# Designing a minibinder against the ribonuclease P protein

The target was the protein component of ribonuclease P from Bacteroidia, part of the enzyme that trims the 5′ leader from precursor tRNAs. Its binding site combined a helix, the face of a β-sheet and loops rich in lysine.

Target sequence: MIQIRHTFPPEERLKGVREISGLFTAGQSFLVYPVKVVWMLTDSHQTVPVRAAFSVSKKNFKKAVHRNLLKRRMKEAYRLQKHQLVMAAGEKKMICMFVYIAKEELPYPVIEKSLITATSRLGRNLKQATLK

Starting binder, a 73-residue minibinder: SEEERLRILLRMGENLLKNLSDIKDFFSPESYKKFDALVEDFKKNGKKDPKKLLKLFTKLEFYIFRAIFLDDQ

Predicted starting complex, target first:
């Protein structure tokens, strides 16, 4: 029986030069404003179905405190919605990145709605994807 | 084979170039200048020298990773 947690432990965090390179050399992307999503299937030995990273446009937000706040908001929304990806994955493994690309700091409900829609779309993509 | 690895690396580099507008968002204007110089070197010299191709692509990868994860220090 699969247990779904609302935490974001280290094993679910995407962090690696090769994986990040893979996202931008072979990944797919879509936009659910204010968040851009980049994703791909992976054949890594990760023990969890999905590893995720979060970033905020430095072009639009010069101060780290604002970028960290926006990252925290995206992570919070993700923790509450990631069950959709776990249920969709089956035996497949995915890596993804959520990038805040708006020019202004938007309220949490807007960011949450974006993450709800983005994770639903990722789930559908995950069900349809085949590893290359 | 050495030739197959070079072909893959060139394809990966070309795909990365197609995504530069998205990648640019990770950089401050100052840090982007150094990254952009590497991009131009890759465009100009990447196909000419296999050892240089690997070196340049590795640097591009590291600068992107650094921009995403390390420059917020």
């Amino acid at each position: 029986m699969i247990q779904i947690r609302h935490t974001f432990p280290p094993e679910e965090r995407l962090k690696g030069v090769r994986e990040i390179s893979g996202l931008f050399t072979a990944g797919q992307s879509f936009l659910v404003y204010p968040v851009k999503v980049v994703w791909m299937l992976t054949d890594s030995h990760q023990t969890v179905p999905v590893r995720a990273a979060f970033s905020v446009s430095k072009k639009n937000f010069k101060k780290a405190v604002h970028r960290n706040l926006l990252k925290r908001r995206m992570k919070e929304a993700y923790r509450l919605q990631k069950h959709q990806l776990v249920m969709a994955a089956g035996e497949k493994k995915m890596i993804c990145m959520f990038v805040y690309i708006a020019k202004e700091e938007l309220p949490y409900p807007v960011i949450e709605k974006s993450l709800i829609t983005a994770t639903s779309r990722l789930g559908r993509n995950l069900k349809q994807a085949t590893l290359k | 084979s050495e030739e197959e690895r070079l072909r893959i690396l060139l394809r990966m580099g070309e795909n990365l170039l197609k995504n530069l507008s998205d990648i640019k968002d990770f950089f401050s204007p100052e840090s982007y200048k150094k990254f952009d110089a590497l991009v131009e070197d890759f465009k100009k010299n990447g196909k000419k020298d296999p050892k240089k191709l690997l070196k340049l692509f590795t640097k591009l990868e590291f600068y992107i990773f650094r921009a995403i994860f390390l420059d917020d220090q």

On the target, the helix presented Val17, Ile20, Ser21, Phe24 and Thr25, and the sheet contributed Lys36, Val38, Ser55, Met97 and Val99. Around them lay the basic side chains of Lys15, Lys58, Lys59, Arg67 and Lys71. The binder met this surface with its helices 1 and 3.

Every structure here was modeled, and every binding outcome is a prediction from those models, not a measurement. Each trial mutated the best design so far, called the baseline, and was compared with it.

## Helix 1 and the end of helix 3

Trial 1 concerned M12W+F26H, and predicted binding held about level. In helix 1, the binder's Met12 had rested against the target's Thr25, whereas Trp12 only grazed Thr25 and Arg18. The binder's Phe26 had covered the target's Phe24, Ser55, Met97 and Val99. His26 gave up Met97 but hydrogen-bonded to Ser55 and, through backbone, to Lys58. The binder's Glu61 also gained a salt bridge with the target's Arg18. New polar contacts may have offset lost packing, though the two mutations could not be judged separately. The baseline was unchanged.

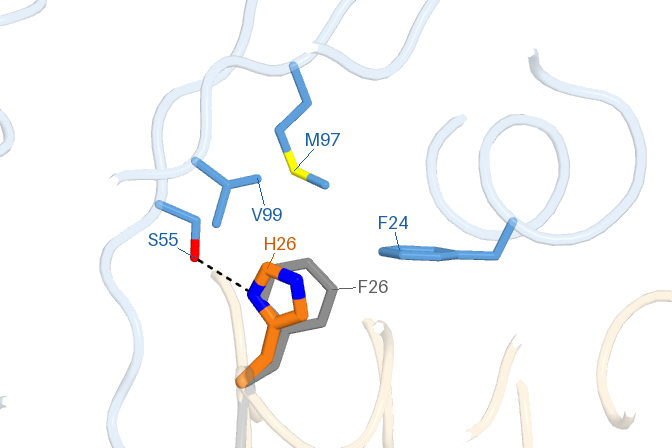
F26H beside the target's Phe24, Ser55, Met97 and Val99, with the old side chain in gray, the new one in orange and target residues in blue. Each close-up shows one of several predicted models, with close polar atoms joined by dashes; the text counts only contacts that most of the models share.

M12Y+D72S, in trial 2, merited a look because it severely impaired predicted binding. The binder's Asp72, at the end of helix 3, had formed salt bridges with the target's Lys58, Arg67 and Lys71. Serine has no charge to offer such a cluster, which may explain the loss. However, the variant could not be placed reliably on the target, and tyrosine at position 12 may have shared the responsibility.

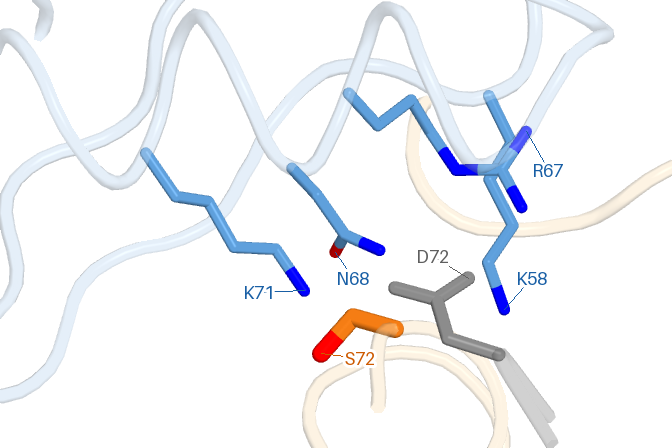
D72S laid onto the earlier design's pose, near the target's Lys58, Arg67, Asn68 and Lys71.

Trial 3 set L16Y against the baseline: the variant was predicted to bind far more weakly. Leu16, in the binder's helix 1, had touched the target's Thr25. Tyr16 kept that contact and reached Ser21 with a hydrogen bond, so the contacts alone did not explain the result. The larger, more rigid ring may have fitted poorly between the helices.

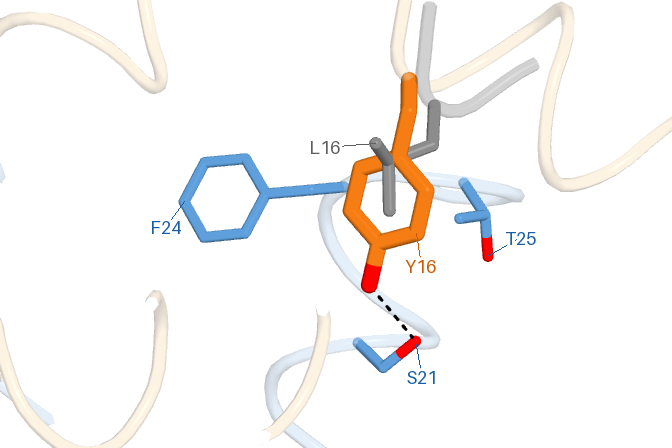
L16Y with the target's Ser21, Phe24 and Thr25.

Trial 4 evaluated M12H+D72Y, which came out as a much looser binder in the prediction. Again the model gave no trustworthy arrangement of the complex. Tyrosine could not replace the charge pairing of the binder's Asp72, making that loss a plausible common cause with trial 2. Both trials also put a ring at position 12, so neither isolated the aspartate.

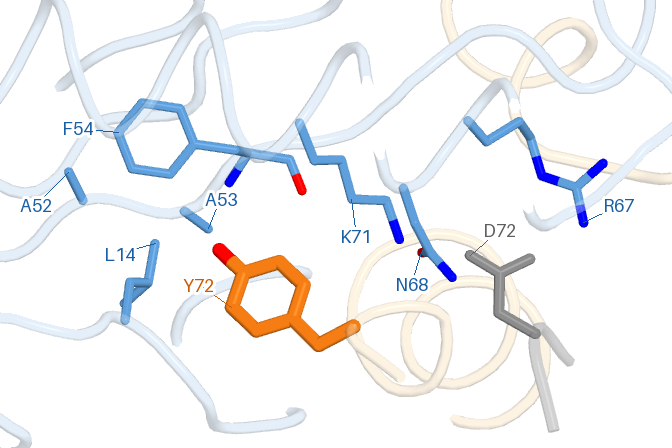
D72Y laid onto the earlier design's pose, with target residues including Leu14, Phe54, Arg67 and Lys71.

For M12K, in trial 5, the consequence was that predicted binding improved. The binder's Lys12 lay against the target's Thr25 just as methionine had, and no new contact accounted for the gain. Lysine's hydrocarbon stem can touch a surface while its charged tip stays in water, which may have suited this position. M12K was carried into the baseline.

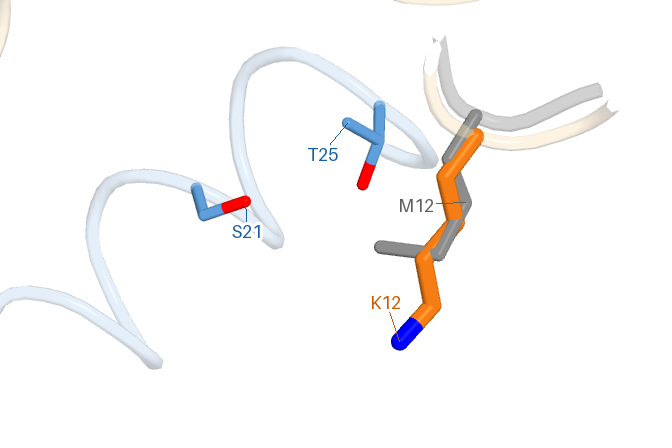
M12K near the target's Ser21 and Thr25.

## Along the target's helix

F57T, in trial 6, deserved attention because it weakened predicted binding. The binder's Phe57 had reached from helix 3 to the target's Thr25, while the short threonine made no lasting contact with the target. Thr25 was also met by binder residues 12, 15 and 16, and removing the ring probably opened a gap in that enclosure.

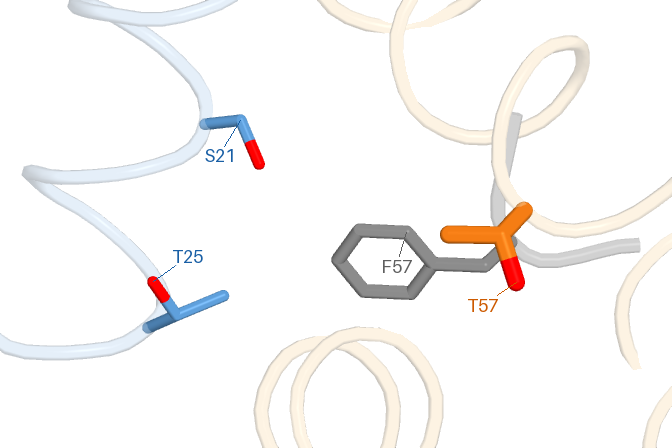
F57T with the target's Ser21 and Thr25.

Trial 7 compared K12R with the baseline: the variant was expected to bind more weakly. The binder's Arg12 kept the contact with the target's Thr25 and added a hydrogen bond to Ser21, which left the decline unexplained. Since arginine and lysine carry the same charge, positive charge alone was apparently not what this position favored. Lys12 stayed.

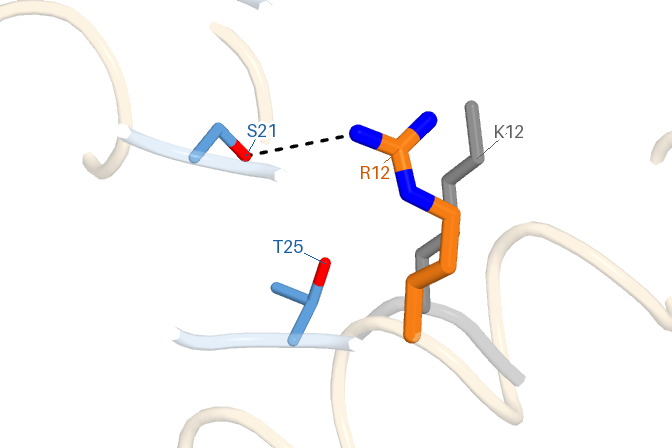
K12R beside the target's Ser21 and Thr25.

Trial 8 assessed F65T, and the resulting binder was predicted to be far looser than the baseline. In helix 3, the binder's Phe65 had spread across the target's Lys15, Gly16 and Val17, where a loop enters the helix. Thr65 reached only Val17. Glycine leaves the backbone exposed for a flat ring to lie on, and a small branched side chain probably could not span that surface.

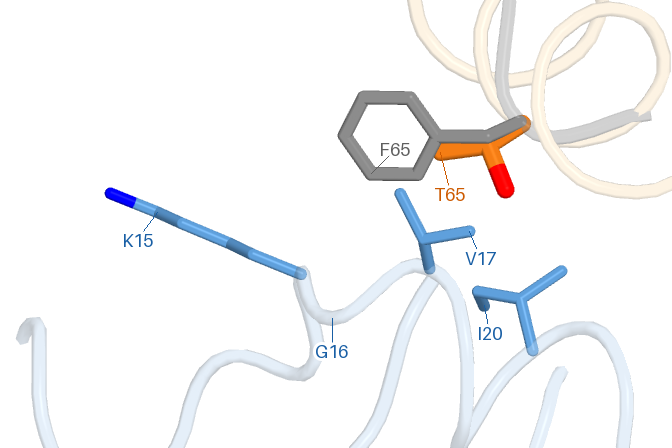
F65T with the target's Lys15, Gly16, Val17 and Ile20.

With L16G, in trial 9, predicted binding worsened sharply, and the variant's position on the target was uncertain. Glycine removed the binder side chain that had met the target's Thr25, and it also tends to destabilize helices. Together with L16Y, this suggested that position 16 needed a medium-sized, helix-forming side chain.

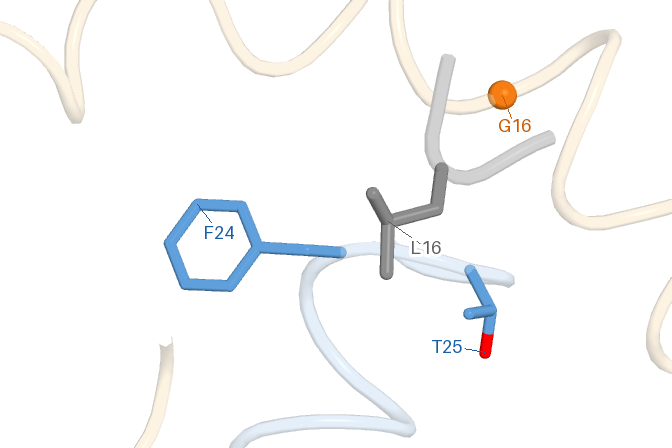
L16G laid onto the earlier design's pose, beside the target's Phe24 and Thr25.

K12I+F26M, in trial 10, was instructive because it greatly reduced predicted binding. The binder's Ile12 still touched the target's Thr25. Met26 retained the target's Phe24 and Met97 and gained a backbone hydrogen bond to Lys58, but lost Ser55 and Val99. A flexible chain may have covered the sheet less well than a ring. Yet the variant also gave up the favorable Lys12, so the cause could not be assigned to either mutation.

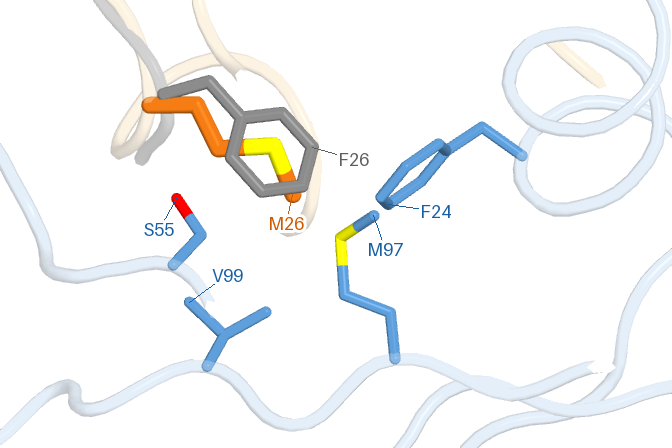
F26M with the target's Phe24, Ser55, Met97 and Val99.

In trial 11, N19Y faced the baseline: the variant bound much more weakly in the model. The binder's Asn19, in helix 1, had hydrogen-bonded to the backbone of the target's Phe24. Tyr19 instead leaned on Phe24 and bonded to the backbone of Gly27. Carbonyls near the end of a helix often lack partners, and the compact amide probably supplied one with a geometry that tyrosine could not reproduce.

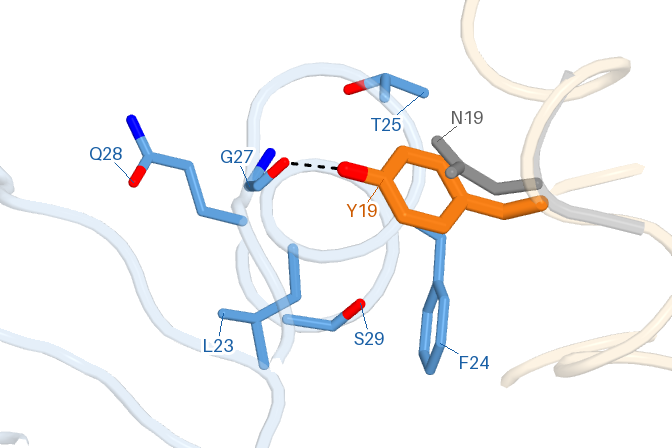
N19Y among target residues including Phe24, Thr25 and Gly27.

## The sheet face and its flanking loops

Trial 12 evaluated I68M, giving a looser predicted binder than the baseline. The binder's Ile68, in helix 3, had sat against the target's Ile20 and Met97. Met68 left Ile20, touched Phe24, Met97 and Val99, and made a backbone hydrogen bond to Ser55. Meanwhile the binder's Phe26 lost the target's Phe24 and Met97, and its Leu16 lost Thr25. The longer side chain seemed to have gained its contacts at its neighbors' expense.

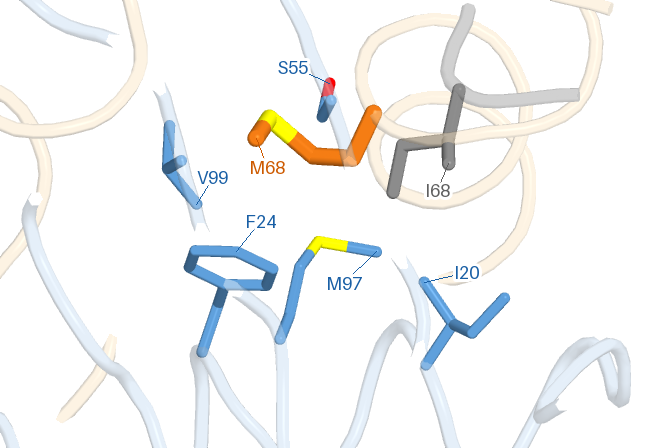
I68M with the target's Ile20, Phe24, Ser55, Met97 and Val99.

Trial 13 introduced D22F+F65H, and predicted binding improved. In helix 1, the binder's Asp22 had formed a salt bridge with the target's Lys36. Phe22 instead lay across Phe24, Val38, Val99 and Lys36, trading a charge pair for a broad nonpolar contact. The binder's His65 no longer covered the target's Gly16, but hydrogen-bonded to the backbone of Lys15 and touched Val17 and Ile20. Unlike threonine in trial 8, it preserved a flat ring.

The binder's Ile64 and Ile68 also reached the target's Phe24, although Phe26 lost Met97. Either mutation could have produced the gain, and both entered the baseline.

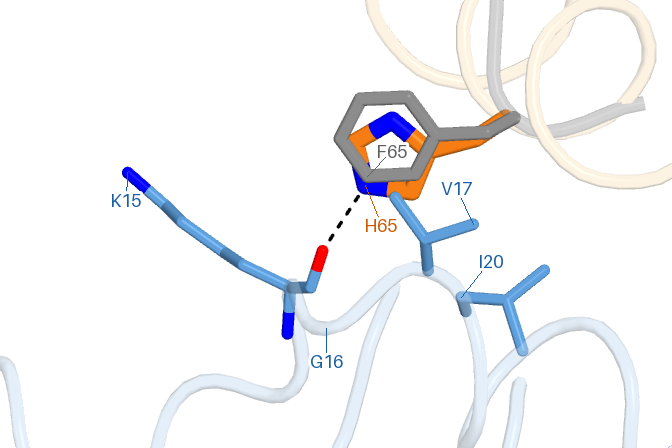
F65H beside the target's Lys15, Gly16, Val17 and Ile20.

D25L, in trial 14, merited a look because it strengthened predicted binding. The binder's Asp25, near the end of helix 1, had held the target's Lys58 and Lys59 through backbone-to-backbone hydrogen bonds, without a salt bridge. Leu25 kept those bonds, added a backbone hydrogen bond to Ser57 and rested on Ile101. The binder's Phe27 joined the backbone pairing with Lys59, and Phe26 recovered Met97.

There were apparent costs: the binder's Lys24 came close to the like-charged Lys59, and its Asp72 lost the salt bridge to Lys58. Even beside a basic loop, a nonpolar side chain seemed more useful than an unpaired acid. D25L was carried forward.

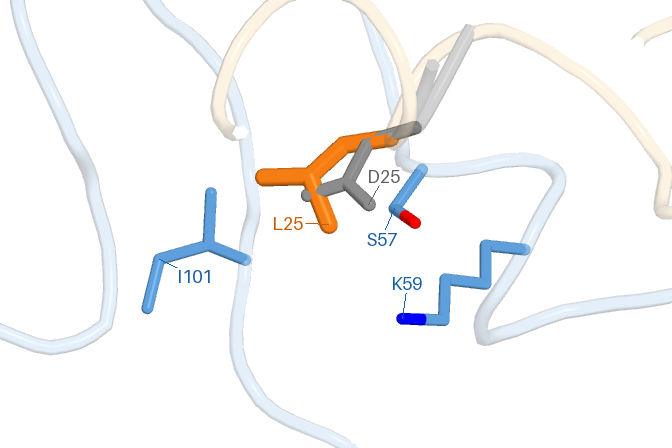
D25L with the target's Ser57, Lys59 and Ile101.

## The rim and core of the helix 3 contact

Trial 15 weighed T58R against the baseline: the two were predicted to bind about equally. The binder's Thr58 had made no persistent contact with the target, and Arg58 brought a positive charge near the target's Arg18. Any repulsion was apparently mild, perhaps because both flexible side chains could turn toward water. The mutation was not kept.

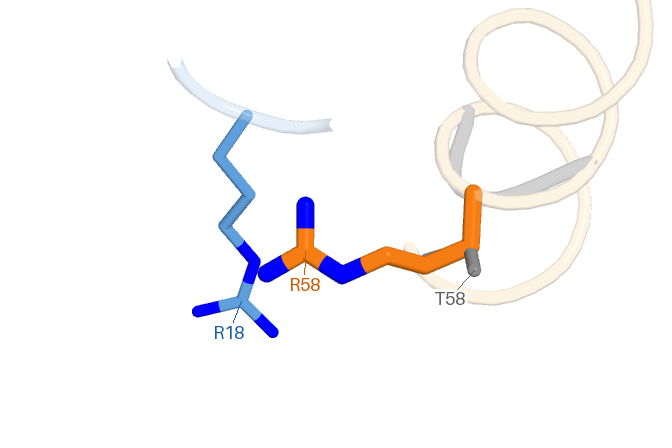
T58R near the target's Arg18.

Trial 16 assessed I68A, and the result was a looser binder by prediction. The binder's Ile68 had by then been touching the target's Phe24 and Met97. Alanine lost both, making only a backbone hydrogen bond to Ser55. The binder's Phe27 also lost its pairing with the target's Lys59, while Asp72 gained a salt bridge to Arg67. With both methionine and alanine faring worse, isoleucine's size and branched shape appeared to matter.

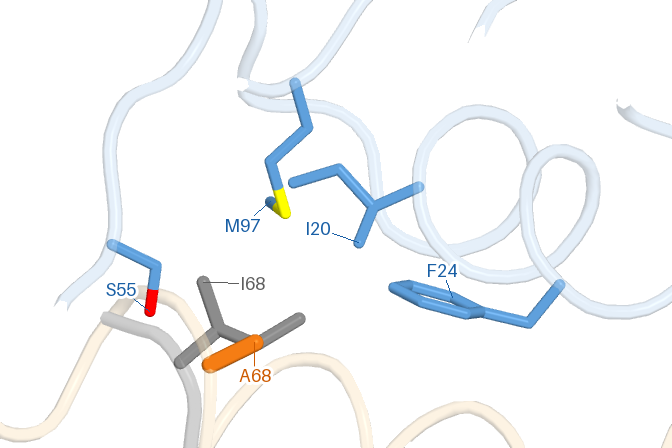
I68A with the target's Ile20, Phe24, Ser55 and Met97.

## What this target wants from a binder

The best design was the one from trial 14, carrying M12K+D22F+D25L+F65H. It was predicted to bind far better than the starting design, and its interface was modeled with confidence.

Final sequence: SEEERLRILLRKGENLLKNLSFIKLFFSPESYKKFDALVEDFKKNGKKDPKKLLKLFTKLEFYIHRAIFLDDQ

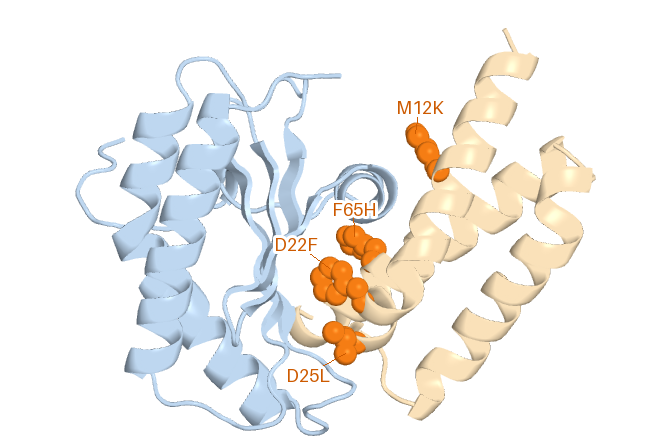
The whole final complex, with the target in pale blue, the binder in pale orange and side chains that differ from the start as orange spheres.

The predictions favored nonpolar coverage of the target's Phe24 and the adjoining sheet at Val38, Met97 and Val99. The binder supplied it with Phe22, Phe26 and the branched Ile68, although Phe22 was tested only alongside His65, and histidine at position 26 was tolerated in one combination. Along the target's helix, the models favored Lys12, Leu16 and Phe57 around Thr25, the small amide of Asn19 at the Phe24 backbone, and a ring at position 65 beside Lys15 and Val17.

At the target's loop from Ser57 to Lys59, the predictions favored backbone pairing, with the binder's Leu25 reaching Ile101. An acid at binder position 72, facing the target's Lys71, looked worth keeping, though it was never changed alone.

The changes to avoid, by prediction, were shrinking binder residues 16, 57, 65 or 68, and putting longer side chains at 16, 19 or 68. Neither an extra hydrogen bond nor an acid near the target's lysines guaranteed a gain; the models appeared to favor side chains that fitted the surface without displacing their neighbors.